Scientist: The surface this binder covers is made of two short helical stretches and several loops on a HEAT repeat domain-containing protein from Bacteroides.

The target sequence is: MENFNYNSVPFNYLHCLNPACSRSSNCLRHLAAQHVPAEVARIMAVNPANYPSEAERCIYFRSTEKQRYAWGISALFDNIPYKKAIYLKREIHDLYPRTTYYRILHQERGLSPAEQERISGLFTQIGIGEAPAFDRYTEEYEWDEQHTPKGCVAP

The starting design, a 67-residue minibinder, is: MRIIMDSKYYIAVEFMGKYFVFKKRHYSLKFIKFLLKLYKDGELSEDEIVPDISEDEKAEVLKEALQ

Folding the sequences together gives this model.
């Protein structure tokens, strides 16, 4: 049985309380609503006036499907020739604002599957056949739209 | 640096006459110290330090912290 940790729910995350939703079992907003602890006095919720007539068209839907996030790029270059490693470090650094790059380096921010694939593409472009080896991996809910791939741009 | 709030969701600090608000979800205290050292050394600008909080949210946190 998977344990849901309500402490992982972001501040002011929109919960959904629609009892009639046919997608509720796969919606993260519904899952959060099911696990609100008794000591939490207030939650943010989707306005009932905005419930969709068809669940498949819900603009608030957020899948409960977890994604594998990678953490840390320290080991990424361990078996890569020096000149290629310098190139890759520069290319990866250029994908992000400076503080975001530091967060990635210090494992304060994970890398989505799409971001991992982007880095794998960089490896392939310079003739490295081995897949990137990140430092560790976790299974994470996709809580916010910032983790949705948009060309690897995020705050 | 001086910690002016350490709540469930936020750490707010005063450093070199400026106020910074960090979400605990995204920033550890150790990492905050690292970023502020870079700022002090001129390696980061103020606007590069905390990109993930809205001005309204920051204002509300600081209002509480500075009572």

How do they meet?

Colleague: Every structure and binding effect here comes from computation, with nothing measured. Near the target's N-terminus, binder Tyr9 rests on target Phe11, and binder Arg25 reaches target Ser8 and Pro10. The binder's first helix and its flanking loops cover the target from Arg98 to Glu108. Each mutant is compared with the parent, the best design so far.

Scientist: What happens with tryptophan in place of the binder's Arg25 and glutamate in place of His26?

Colleague: Predicted affinity is lower. In the parent, Arg25 hydrogen-bonds to the backbone of target Ser8 and lies against Pro10, while His26 leans on target Arg103. The mutant cannot be placed reliably, so its contacts are unknown, and neither mutation can be singled out.

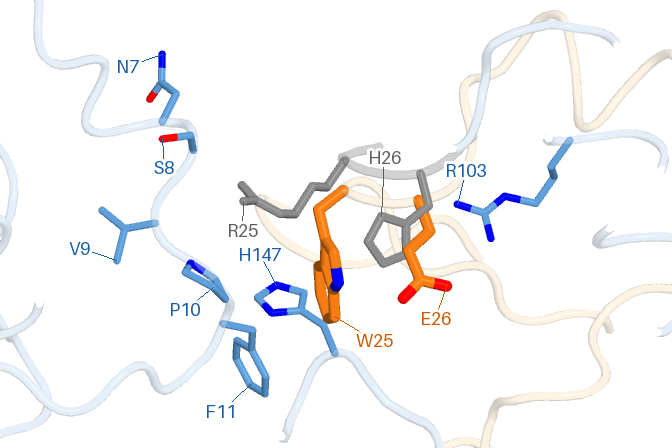
Tryptophan in place of Arg25 and glutamate in place of His26, with old side chains gray, new ones orange, and target residues including Ser8, Pro10 and Arg103 blue. Throughout, dashed lines are the polar contacts of just the one model drawn; the text goes by what most predictions agree on, which may be fewer bonds.

Scientist: And phenylalanine in place of Arg25, with aspartate in place of Phe31?

Colleague: That gives much lower predicted affinity. Binder Phe31 normally nestles among target Tyr102, Arg103, His106 and Glu108. No dependable pose emerges, but a small acid there would plausibly sacrifice packing and repel Glu108, on top of any cost of losing the arginine.

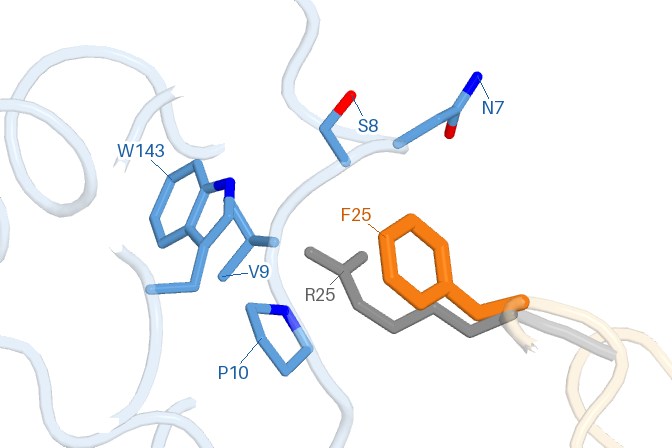
Phenylalanine in place of Arg25, overlaid on the parent's pose near target Ser8 and Pro10.

Scientist: What about asparagine in place of Tyr10?

Colleague: The mutant has lower predicted affinity. Tyr10, on a binder strand, only grazes target Phe11, and the mutant's placement is uncertain, so the contacts explain little. The ring may help support the binder's fold.

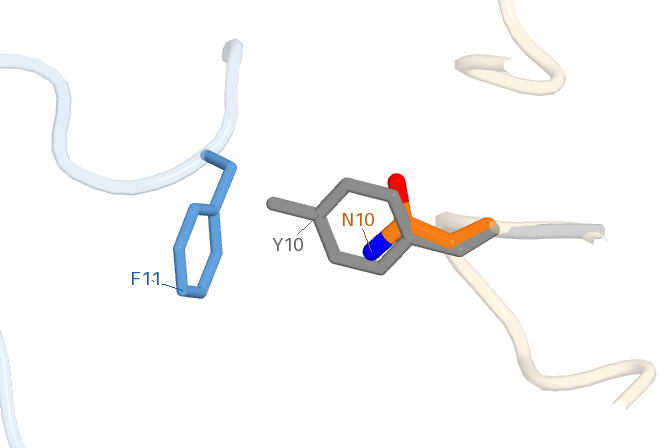
Asparagine in place of Tyr10, overlaid on the parent's pose beside target Phe11.

Scientist: How does proline in place of Arg25 fare?

Colleague: Predicted affinity is far lower, and no trustworthy arrangement is found. Proline cannot donate arginine's hydrogen bond to target Ser8, and it may also distort the binder's loop.

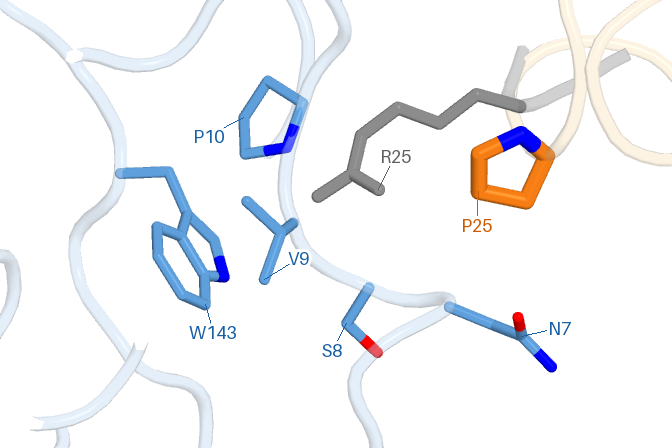
Proline in place of Arg25, near target Ser8, Pro10 and Trp143.

Scientist: Suppose asparagine in place of Tyr10 comes with phenylalanine in place of Glu43?

Colleague: Predicted affinity is lower, as with the asparagine alone. Binder Glu43 makes a backbone hydrogen bond to target Arg98, which another side chain could in principle preserve. With the pose unresolved, phenylalanine's own effect is unclear.

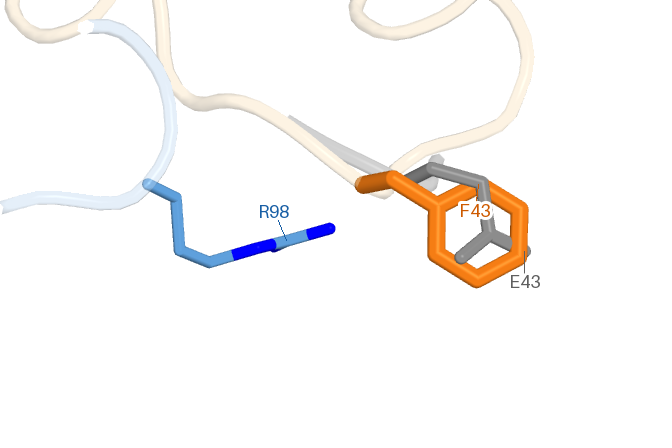
Phenylalanine in place of Glu43, overlaid on the parent's pose beside target Arg98.

Scientist: What of isoleucine in place of Arg25 and histidine in place of Tyr27?

Colleague: The pair makes predicted affinity much lower. It removes both the arginine that bonds to target Ser8 and the tyrosine lying against target Arg103. Either loss could matter, and where the replacements sit is uncertain.

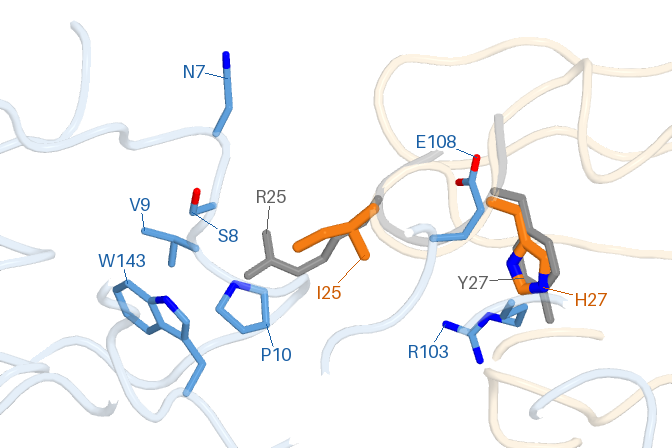
Isoleucine in place of Arg25 and histidine in place of Tyr27, near target Ser8, Pro10 and Arg103.

Scientist: And phenylalanine in place of Tyr10, with methionine in place of Glu57?

Colleague: Predicted affinity is much higher, and this mutant becomes the parent. Both old residues only brushed target Phe11, whereas both new ones pack against it, methionine from the binder's second helix. Binder Pro51 loses touch with target Pro155. Shedding a hydroxyl and a charge probably gives Phe11 a better nonpolar enclosure, though the credit cannot be divided.

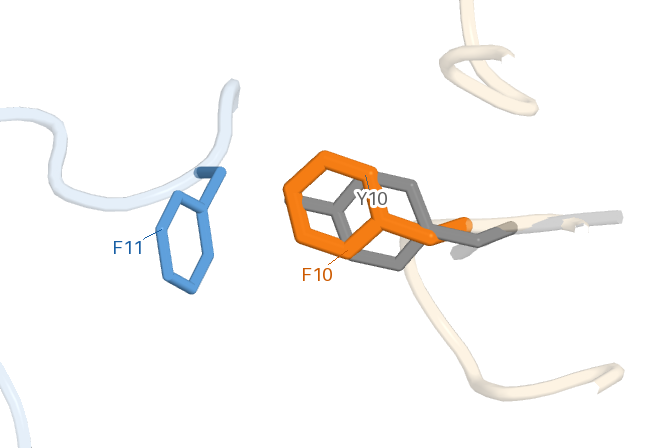
Phenylalanine in place of Tyr10, beside target Phe11.

Scientist: What does arginine in place of Tyr9 do?

Colleague: It leaves predicted affinity far lower. Binder Tyr9 packs against target Phe11, and the mutant has no convincing pose. A flexible, charged side chain is presumably a poor substitute beside that hydrophobic ring.

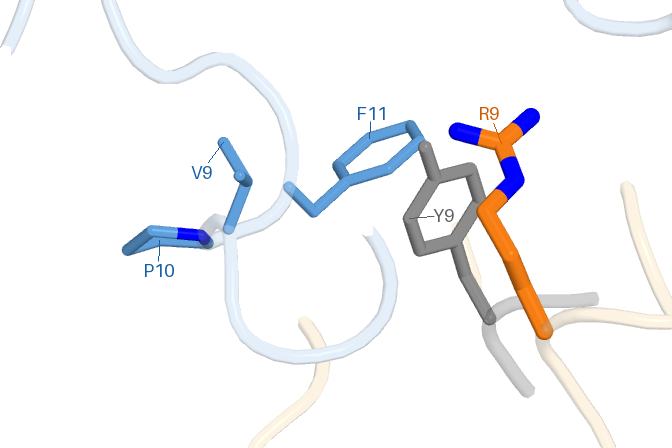
Arginine in place of Tyr9, near target Val9, Pro10 and Phe11.

Scientist: How about serine in place of Arg25?

Colleague: Predicted affinity is again much lower. In this parent, Arg25 forms a salt bridge with target Asp144 besides engaging Ser8 and Pro10. Serine keeps no consistent contact, suggesting that polarity is insufficient without arginine's reach or charge.

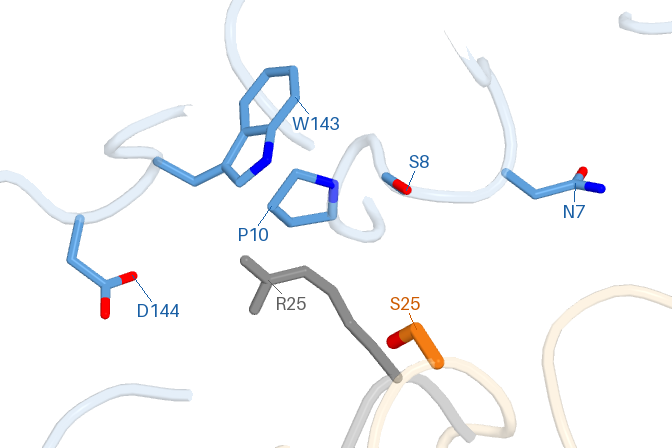
Serine in place of Arg25, near target Ser8, Pro10 and Asp144.

Scientist: What follows from tryptophan in place of Tyr9 and glycine in place of Phe10?

Colleague: Much lower predicted affinity. Tryptophan still lies against target Phe11, but glycine has no side chain to do so. Binder Glu60 gains packing against Phe11 and a salt bridge to target Arg42, without making up the difference. The missing ring or a loosened strand may be responsible, though tryptophan could contribute.

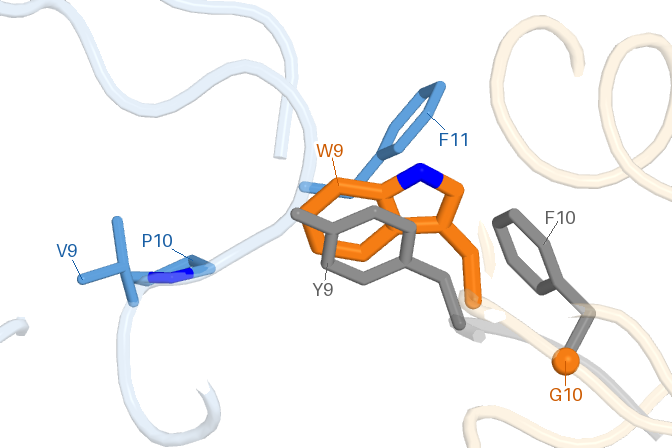
Tryptophan in place of Tyr9 and glycine in place of Phe10, near target Pro10 and Phe11.

Scientist: And tyrosine in place of Phe10, with histidine in place of Glu43?

Colleague: Predicted affinity comes out lower. Histidine preserves the backbone hydrogen bond to target Arg98, while the restored tyrosine once more only skims target Phe11. That points toward the hydroxyl being unwelcome, although losing a negative charge near Arg98 might also count.

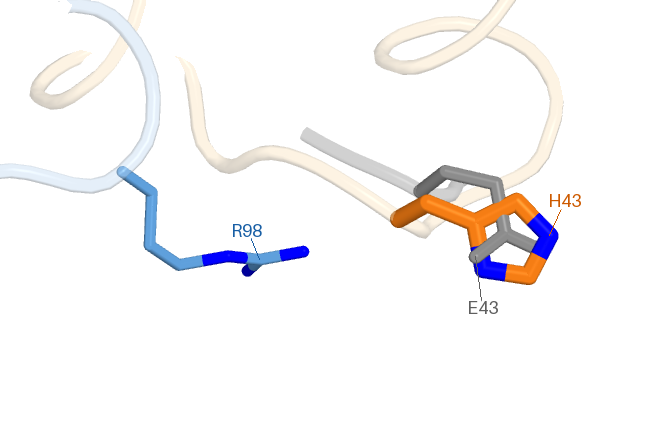
Histidine in place of Glu43, beside target Arg98.

Scientist: What happens with arginine in place of Lys8?

Colleague: Predicted affinity is higher, so Arg8 joins Phe10 and Met57 in the parent. Lysine hardly reached target Asn7 and Val40. Arginine hydrogen-bonds to Asn7, rests on Val40 and forms a salt bridge with target Glu39. The charge is unchanged, so its broad guanidinium group probably makes the difference. Binder Tyr9, Arg25 and Pro51 also gain packing against target Pro10, Ser8 and Thr99, respectively.

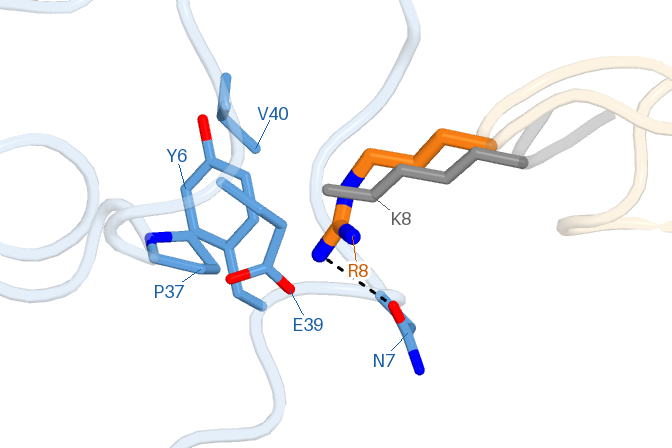
Arginine in place of Lys8, near target Asn7, Glu39 and Val40.

Scientist: And tyrosine in place of Glu48?

Colleague: This mutant's predicted affinity is far lower. The backbone hydrogen bond to target Thr99 survives, but the salt bridge to target Arg98 gives way to simple packing. Binder Phe34, Glu43 and Pro51 also lose their respective contacts with target Tyr102, Arg98 and Thr99. The charge pair seems to hold this region together.

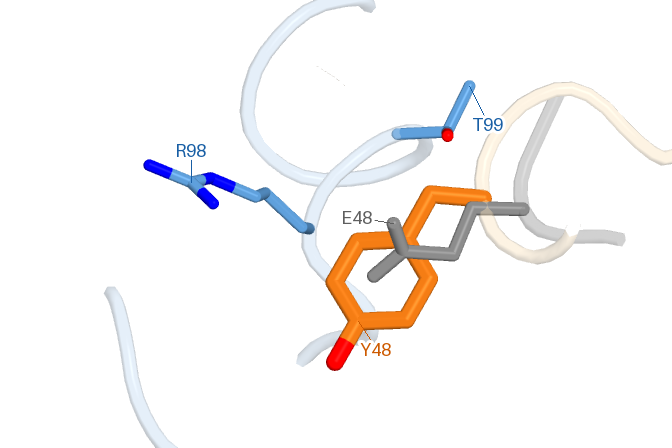
Tyrosine in place of Glu48, beside target Arg98 and Thr99.

Scientist: What about glutamate in place of Met57 and phenylalanine in place of Glu60?

Colleague: Together they give higher predicted affinity, and both are carried forward. Position 57 returns to its original residue and only grazes target Phe11. Position 60, which had no lasting contact in the parent, now packs against that ring. I infer that the new aromatic contact more than repays the loss of methionine.

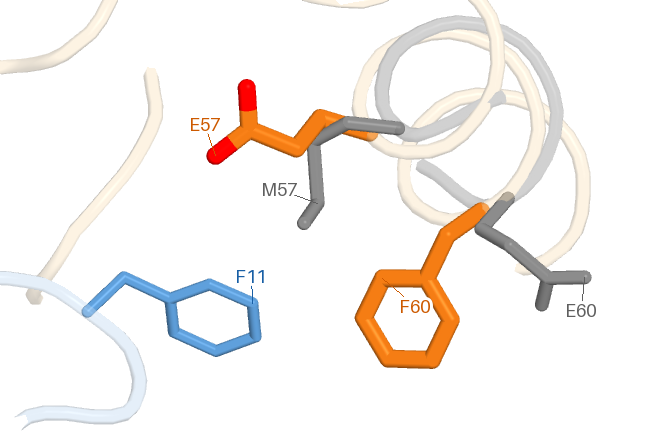
Glutamate in place of Met57 and phenylalanine in place of Glu60, beside target Phe11.

Scientist: How does methionine in place of Leu35 do?

Colleague: Predicted affinity is much lower. Leucine, in the binder's first helix, sits against target Thr99, which methionine scarcely meets. Binder Ile49 also loses its backbone hydrogen bond to Thr99, and binder Pro51 leaves target Pro97. Both side chains are hydrophobic, so leucine's branched shape appears to matter.

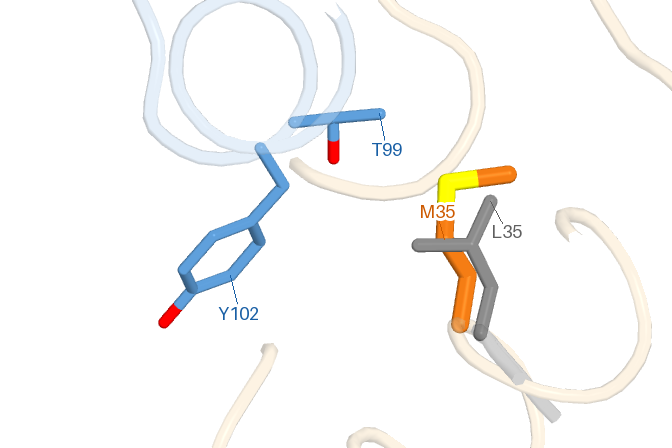
Methionine in place of Leu35, near target Thr99 and Tyr102.

Scientist: And leucine in place of Arg8, with alanine in place of Phe31?

Colleague: Far lower predicted affinity results. Leucine touches target Tyr6 but gives up arginine's partners, Asn7, Glu39 and Val40. Alanine retains target Glu108 while losing Tyr102, Arg103 and His106, and binder Ser28 loses its backbone hydrogen bond to Glu108. Both patches suffer, so the blame may be shared.

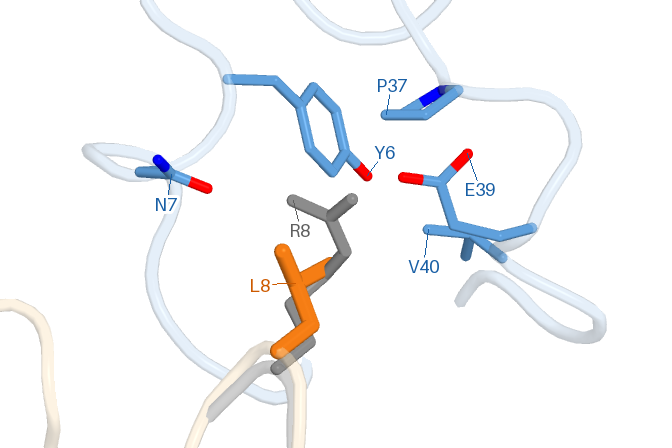
Leucine in place of Arg8, near target Tyr6, Asn7 and Glu39.

Scientist: What of arginine in place of Pro51 and alanine in place of Glu57?

Colleague: Predicted affinity is lower. Arginine keeps proline's contact with target Pro97 but not Thr99, and binder Ile49 loses its backbone bond to Thr99. Alanine gives up only a glancing touch on target Phe11. Proline's rigidity may position the loop, though this pair cannot establish that.

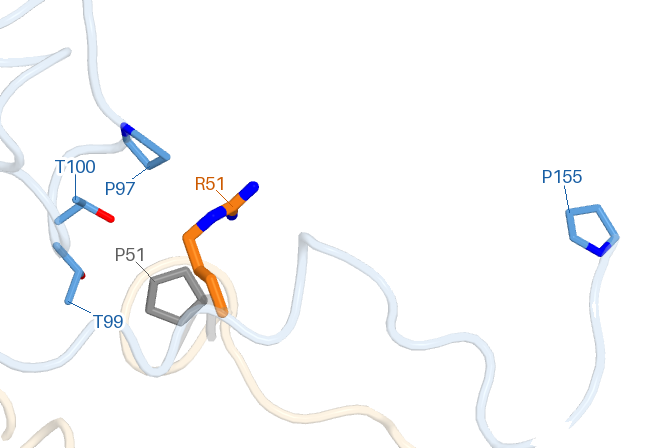
Arginine in place of Pro51, near target Pro97 and Thr99.

Scientist: Suppose there is phenylalanine in place of Leu44 and leucine in place of Phe60?

Colleague: Predicted affinity is essentially unchanged, and the parent stays. Binder Phe44 keeps contact with target Arg98 and Tyr102 and adds Thr99, while binder Leu60 still covers target Phe11. Both positions may accept different bulky hydrophobic residues, or opposing effects may cancel.

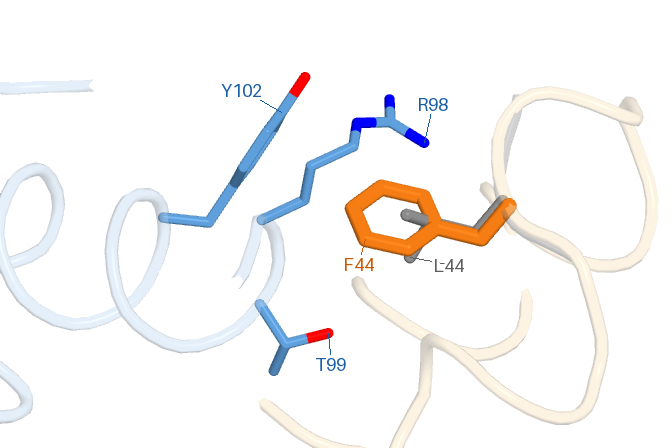
Phenylalanine in place of Leu44, near target Arg98, Thr99 and Tyr102.

Scientist: And lysine in place of Phe10, with aspartate in place of Glu43?

Colleague: That mutant has lower predicted affinity. Aspartate retains the backbone bond to target Arg98, but lysine makes little contact with target Phe11. Binder Phe60 also leaves Phe11, and binder Leu44 leaves target Tyr102. A charge probably disrupts the hydrophobic cluster, though aspartate may play a part.

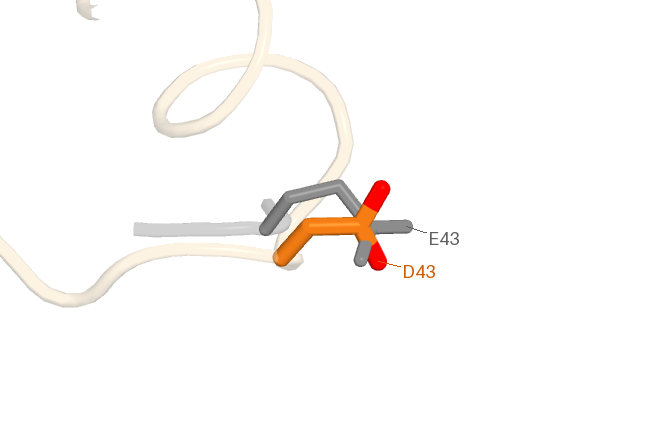
Aspartate in place of Glu43, with no target residue near enough to be drawn.

Scientist: Which design comes out best overall?

Colleague: The one with arginine in place of Lys8, phenylalanine in place of Tyr10 and phenylalanine in place of Glu60. Its predicted affinity is much higher than the starting design's, and its interface is modelled with confidence.

Its sequence is: MRIIMDSRYFIAVEFMGKYFVFKKRHYSLKFIKFLLKLYKDGELSEDEIVPDISEDEKAFVLKEALQ

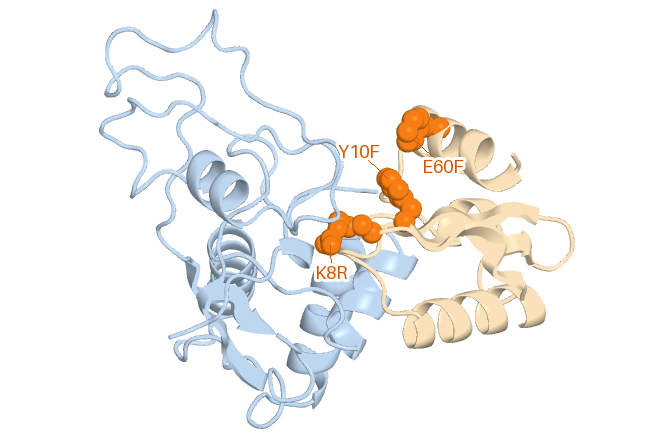
The final complex, with the target pale blue, the binder pale orange and side chains that differ from the start as orange spheres.

Scientist: So what does this target want from a binder?

Colleague: The predictions favor a hydrophobic enclosure for target Phe11, built from binder Tyr9, Phe10 and a bulky nonpolar residue on the second helix, best seen at position 60. Beside it they favor long, positive hydrogen-bond donors: binder Arg8 for target Asn7 and Glu39, and binder Arg25 for the backbone of target Ser8.

On the other patch, they favor binder Glu48 paired with target Arg98, and branched Leu35 against target Thr99. An aromatic ring at binder position 31 and proline at 51 also look useful, though that evidence comes from paired mutations. Binder positions 44 and 60 may allow some hydrophobic variety.

The predictions argue against replacing Arg25, putting charged or very small residues in the binder's aromatic pair at 9 and 10, trading the Glu48 salt bridge for packing, or assuming that any hydrophobic side chain can stand in for Leu35.